Mutating a minibinder against an ABM domain-containing protein

The target was an ABM domain-containing protein from unclassified Lentisphaerota, possibly one domain of the full protein.

Target sequence: MSDKDMITLVVPIRSRSDKKDAVRKRLVELAGQTVKEEGNICYNVHEEVAAPGDFIIYEKWKNQSALDFHMEQEYLKSFLSDGTELLREEIKGIFCKSLN

Starting binder sequence: SVAEAARYALEFVKKVEENPEDPEEDIKIFEELIEEFREEMRELRKLPLSYEEYAQAASPLNKAVKAMEKLIKKLKQ

The predicted pose of the binder on its target:
């Protein structure tokens, strides 16, 4: 019921090879700010063991308004604005249904 | 467009706030629009949009939904 409003997404982040240390640092900083947002349920950053510099973020938000608020934050906008310099791909969110 | 649909919904909210002629009918119209906008947001989540493209499309729809919900609560008082 309240979970019907919840938004779950998986976000792959593909750093440029010479930028992976910078992206790792930026993602840790971004997560530290994001978990303080009232509407954030979780924000977990992972790095692929077989592909250093490729990351996966698991995110859950209370509702669309929580995600809207997140998208308005300067720390996220700053990261996204650097995306073409830091990343080899656009950031895409894979929206998921939670099965448990 | 999504932005145009959201803008028209917000204009309608403003008109009803200023002159609520038939609150029961207005509530039904807003409830229908809210569901249509929520369905559109669910459809957007199925598309291969970038993170920013999704945010840009979904945010105005959600803002319109919130405005309509707020007006419905006011009309029911």
């Amino acid at each position: 019921m309240s979970d019907k409003d919840m938004i779950t997404l998986v976000v792959p982040i593909r750093s440029r090879s010479d930028k992976k240390d910078a992206v790792r640092k930026r993602l840790v900083e971004l997560a530290g700010q994001t978990v303080k947002e009232e509407g954030n349920i979780c924000y977990n950053v992972h790095e692929e063991v077989a592909a250093p510099g490729d990351f996966i973020i698991y995110e859950k938000w209370k509702n669309q308004s929580a995600l809207d608020f997140h998208m308005e934050q300067e720390y996220l906008k700053s990261f996204l604005s650097d995306g073409t310099e830091l990343l080899r791909e656009e950031i895409k969110g894979i929206f998921c249904k939670s099965l448990n | 467009s999504v932005a145009e649909a959201a803008r028209y919904a917000l204009e309608f909210v403003k008109k009803v706030e200023e002159n609520p002629e038939d609150p029961e009918e207005d509530i039904k119209i807003f409830e229908e629009l809210i569901e249509e906008f929520r369905e559109e947001m669910r459809e957007l989540r199925k598309l291969p949009l970038s993170y920013e493209e999704y945010a840009q499309a979904a945010s105005p729809l959600n803002k319109a939904v919130k405005a309509m919900e707020k007006l419905i609560k006011k009309l029911k008082q």

All structures and binding effects described here were predicted by computation, not measured in a laboratory.

The first variant, A55L/S59N, was predicted to bind far worse than the starting design, the initial baseline. In the binder's third helix, Leu55 lay against target Met71 as alanine had, and Asn59 only grazed target Gln64 and Asp68. The binder shifted, gaining contacts with target Lys4 and Asp5 but losing a hydrogen bond to Gln64, a backbone hydrogen bond to Ile91 and packing on Leu80. The larger side chains may not have fitted the original arrangement.

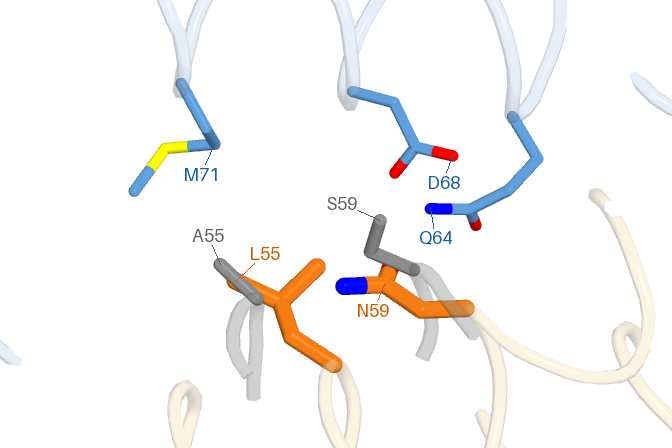
A55L/S59N near target Gln64, Asp68 and Met71, with old side chains in gray, new ones in orange and target residues in blue. In every panel, a dashed line is a polar contact in that particular model; the text goes by what most predictions agree on, which may be fewer bonds.

E52A/K66M also scored far below the baseline. Binder Glu52 had packed against target Leu80, while Lys66, further along the third helix, had brushed target Ser65. The variant could not be placed reliably on the target, so lost packing at position 52 was only a possible cause.

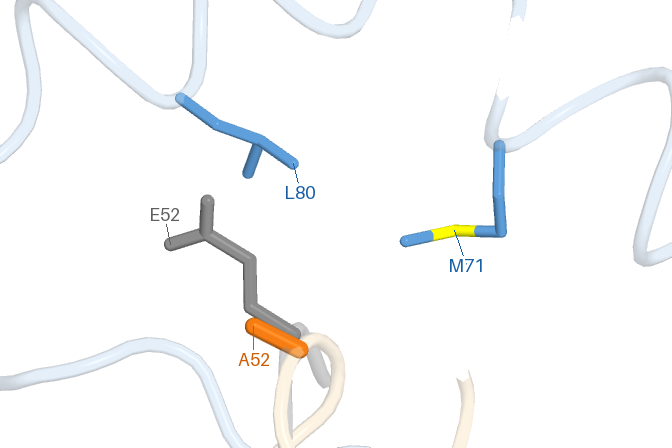
E52A beside target Met71 and Leu80.

With K28R/Y51L, predicted binding improved, and both mutations entered the baseline. Binder position 28, in the second helix, had no stable target contact either way. In the third helix, Leu51 gave up tyrosine's hydrogen bond to target Glu59 and its contact with Leu9, but kept the packing on Met71 and Ile91 and the backbone hydrogen bond to Ile91. A smaller aliphatic side chain probably suited this largely hydrophobic patch.

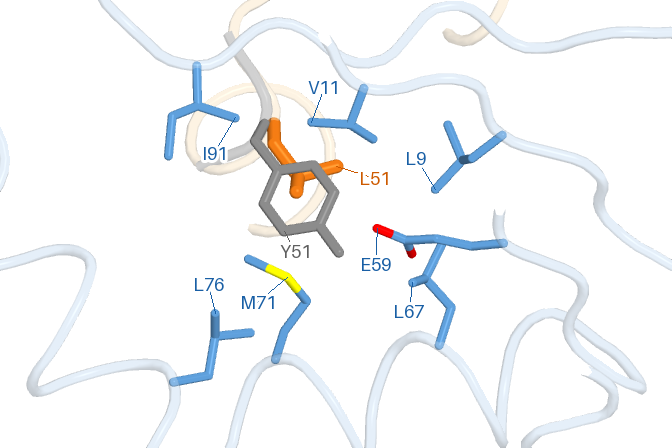
Y51L among target residues including Leu9, Glu59, Met71 and Ile91.

P48A/N62E sharply decreased predicted affinity. Binder position 48, in the loop before the third helix, only skimmed target Lys92 before and after. Binder Asn62 had packed on target Gln64 and hydrogen-bonded to Ser65 and Asp68. Glu62 still touched these residues but lost the bond to Asp68, plausibly because it set one negative charge beside another. Removing the proline may also have loosened the loop.

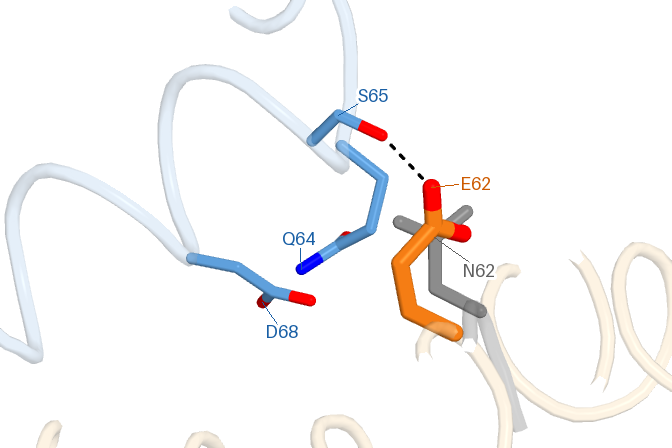
N62E beside target Gln64, Ser65 and Asp68.

R45Q/S50T scored above the baseline and replaced it. In the binder's second helix, Arg45 had packed on target Ile7 and Phe95 and hydrogen-bonded to Gln64; Gln45 kept only the Phe95 contact. In the loop, Ser50 had lightly touched target Glu90, Ile91 and Lys92, whereas Thr50 packed on Glu90. Threonine's extra methyl group may have helped, but neither mutation was tested alone.

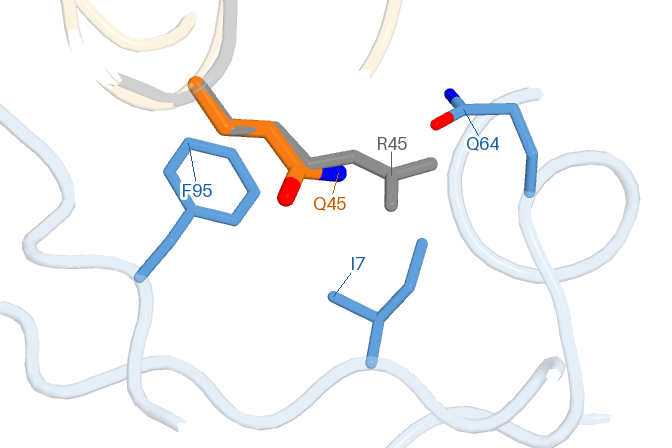
R45Q near target Ile7, Gln64 and Phe95.

Predicted binding was greatly reduced by K63P/K66R. In the baseline, these binder lysines made only glancing contact with target Glu72 and Ser65, respectively, and the variant gave no dependable binding geometry. Proline lacks the backbone hydrogen that helical bonding needs, so it may have distorted the third helix.

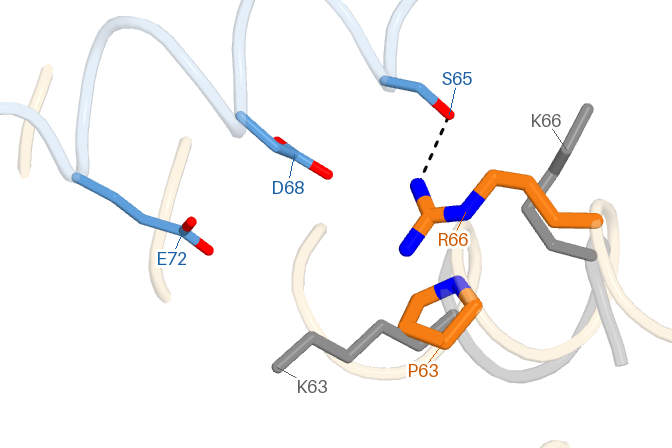
K63P/K66R near target Ser65, Asp68 and Glu72.

Y54A/A58V was predicted to bind much worse. Binder Tyr54, in the third helix, had packed on target Gln64 and Phe95 and hydrogen-bonded to Gln64, whereas Ala54 touched only Met71. Val58 pressed on Gln64 more than alanine had, and binder Gln45 and Pro48 gained contacts. However, binder Leu51 lost its backbone bond to target Ile91 and the packing it had by then on Leu9 and Val11. The tyrosine ring may have helped seat this whole stretch of helix.

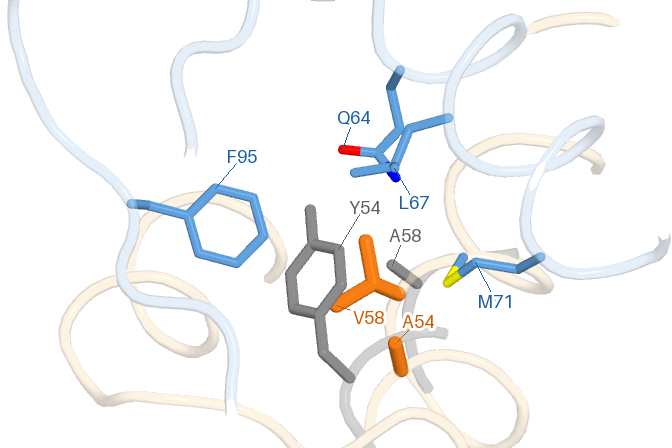
Y54A/A58V near target Gln64, Leu67, Met71 and Phe95.

F12Y/E52I left predicted binding essentially unchanged and was not kept. Binder position 12, in the first helix, had no lasting target contact. Ile52 packed on target Leu80 as glutamate had, while binder Leu51 lost touch with Leu9. Position 52 apparently did not need its charge.

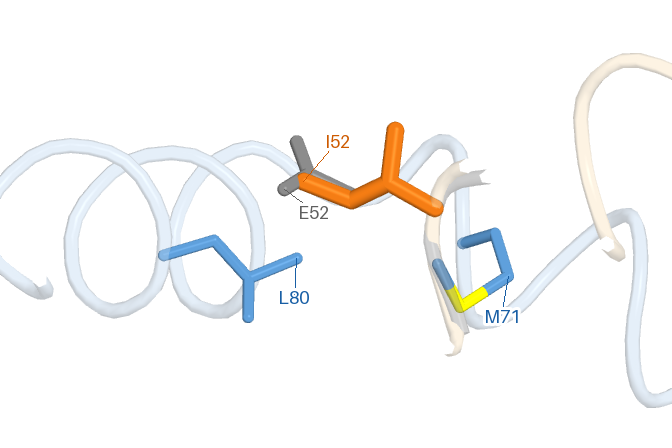
E52I beside target Met71 and Leu80.

Predicted affinity increased with E52I/A55H, which became the baseline. Binder Ile52 again lay on target Leu80, and Leu51 again lost Leu9. Where Ala55 had reached only target Met71, His55 also packed on Asp68 and Glu72. Because E52I had appeared neutral in the preceding variant, histidine was the likely source of the gain. Its flat, polar ring could cover the methionine while remaining compatible with the flanking acidic residues.

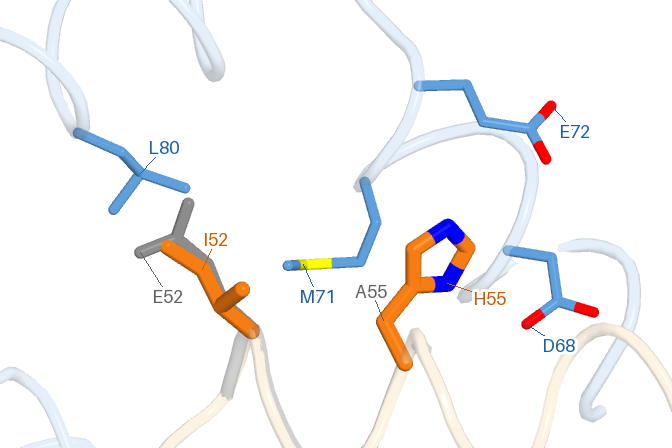
E52I/A55H against target Asp68, Met71, Glu72 and Leu80.

E18A/K46Q scored about level with the baseline and was set aside. These positions, in the binder's first and second helices, made no consistent target contact before or after, which fitted the result.

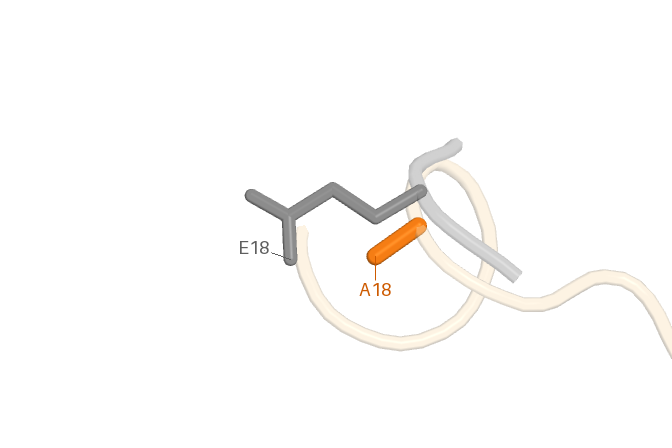
E18A, with no target residue close enough to draw.

N62R/K63R scored far below the baseline. It replaced binder Asn62, which hydrogen-bonded to target Ser65 and Asp68, and Lys63, which brushed Glu72. No trustworthy placement emerged, although arginine might have seemed a natural partner for the acidic residues. Together with the Glu62 variant, this suggested that position 62 suited a short, neutral amide, though both variants carried a second mutation.

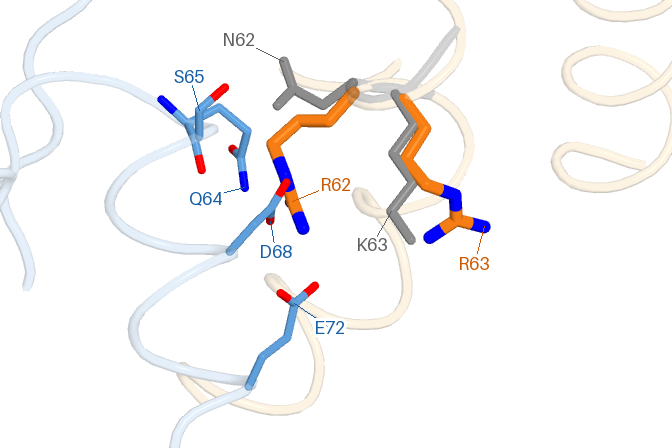
N62R/K63R laid onto the earlier design's pose, near target Gln64, Ser65, Asp68 and Glu72.

K14R/Q56D made no appreciable difference to predicted binding, and the baseline stayed. Neither binder position engaged the target steadily with either side chain, even though position 56 was next to His55 in the third helix.

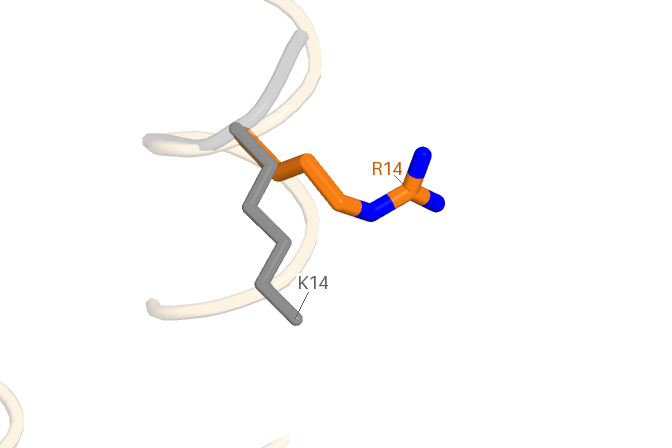
K14R, with no target residue near enough to show.

L51Y/H55N was predicted to bind worse. Binder Leu51 now packed on target Val11, Met71, Ile91 and Gly93; tyrosine restored the hydrogen bond to Glu59 and kept the backbone bond, but lost Val11 and Gly93. Asn55 retained Met71 without histidine's reach to Asp68 and Glu72. A salt bridge from binder Lys63 to target Glu72 appeared, but seemingly did not offset the lost packing.

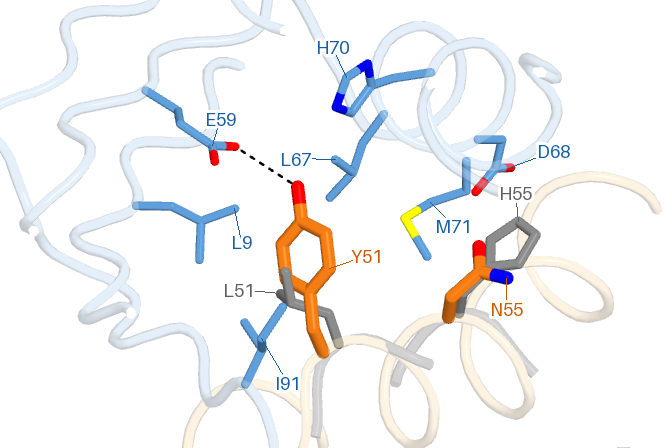
L51Y/H55N among target residues including Glu59, Asp68, Met71 and Ile91.

L51G/H55Y reduced predicted binding. Binder Gly51, having no side chain, hardly met target Met71 and Ile91, and the backbone bond was gone. Tyr55 preserved histidine's packing and added a hydrogen bond to target Glu72, while binder Thr50 gained contact with Lys92. The loss therefore more likely came from position 51, leaving open whether tyrosine alone would suit position 55.

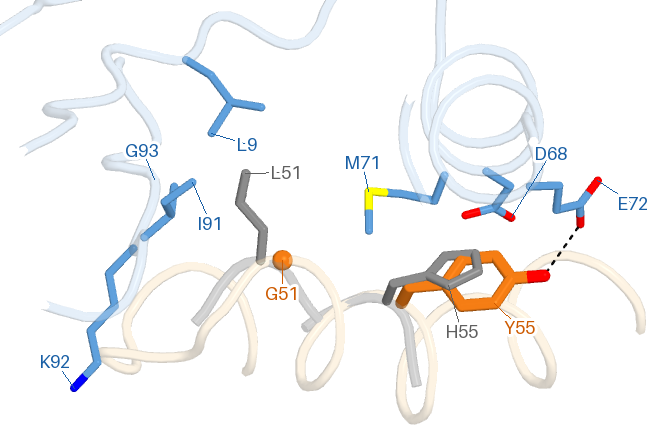
L51G/H55Y near target residues including Asp68, Met71, Glu72 and Ile91.

Predicted affinity decreased steeply with T50K/H55V. Binder Lys50 packed on target Glu90 as threonine had, without forming a salt bridge. Val55 touched target Leu67 and Met71 but left Asp68 and Glu72. Binder Ile52 gained Met71, yet Met41 lost Gln64, and Leu51 lost its packing on Val11 and Ile91. Valine, branched close to the backbone, may have changed how the helix sat, though the lysine could have contributed.

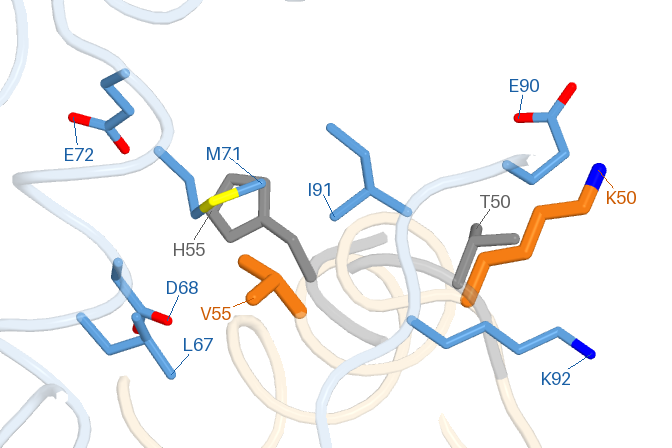
T50K/H55V near target residues including Leu67, Met71, Glu72 and Glu90.

L49Y/L51Y scored below the baseline. Binder loop position 49 only brushed target Lys92 and Gly93 with either side chain. Tyr51 again traded packing on Val11 and Gly93 for a hydrogen bond to Glu59, and binder His55 lost contact with Glu72. Every comparison of leucine and tyrosine at position 51 thus favored the leucine variant, despite tyrosine's extra bond.

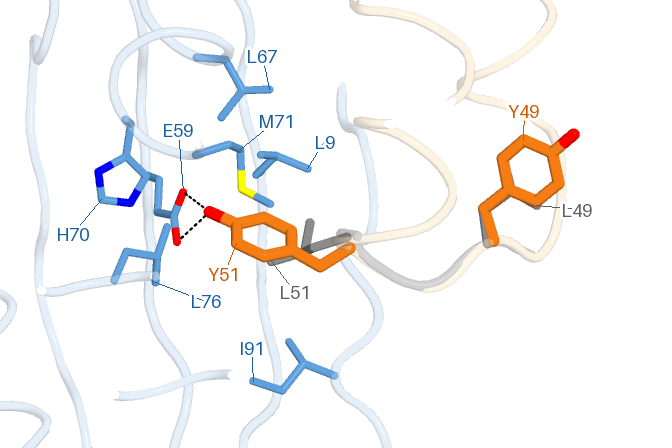
L49Y/L51Y near target residues including Leu9, Glu59, Met71 and Ile91.

M41S/Y54N was predicted to bind far worse. Binder Met41, in the second helix, and Tyr54 had both packed on target Gln64. Ser41 scarcely reached it, and Asn54 kept only Phe95. Binder His55 gained a hydrogen bond to target Glu72 and Asn62 packed on Asp68, but Asn62 lost its bond to Ser65, and Leu51 lost Val11 and Gly93. As with Ala54, shrinking the side chains here appeared to unsettle the neighboring contacts.

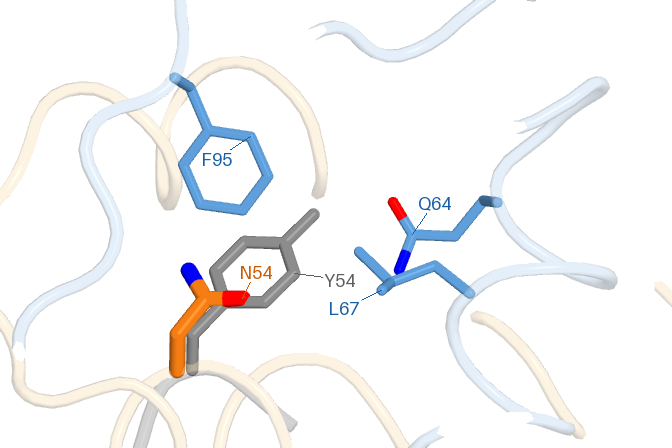
Y54N beside target Gln64, Leu67 and Phe95.

The best design overall carried K28R/R45Q/S50T/Y51L/E52I/A55H. It scored far above the starting design, and its interface was predicted with confidence.

Final binder sequence: SVAEAARYALEFVKKVEENPEDPEEDIRIFEELIEEFREEMRELQKLPLTLIEYHQAASPLNKAVKAMEKLIKKLKQ

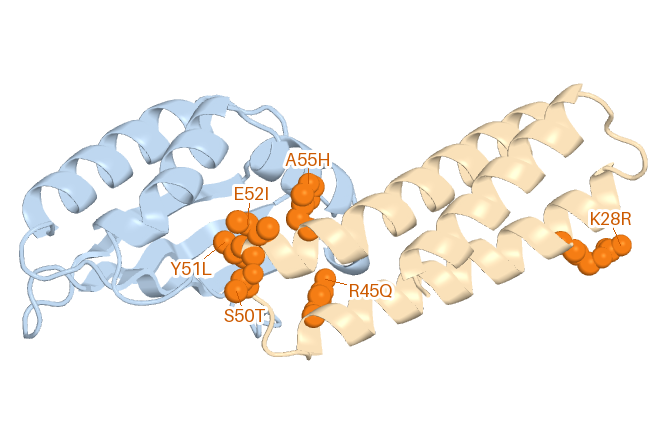
The final complex, with the target in pale blue, the binder in pale orange and side chains that differ from the start as orange spheres.

For this target, the predictions favored an interface carried mainly by the binder's third helix. They favored leucine at 51, packed on target Val11, Met71, Ile91 and Gly93 with a backbone bond to Ile91, and tyrosine at 54, spanning Gln64 and Phe95. Position 55 did best with histidine's polar ring across Asp68, Met71 and Glu72, and position 62 with asparagine bonded to Ser65 and Asp68. Supporting contacts came from binder Met41 on target Gln64, Gln45 on Phe95, Thr50 on Glu90, and isoleucine or glutamate at 52 on Leu80.

The predictions disfavored variants with tyrosine or glycine at 51, small residues at 54, leucine, valine or asparagine at 55, long charged residues at 62, or proline at 63. Since mutations came in pairs, these are tendencies rather than isolated effects. Variants that changed only positions without target contact made little predicted difference, and an added hydrogen bond or salt bridge did not rescue those that lost the packing around position 51.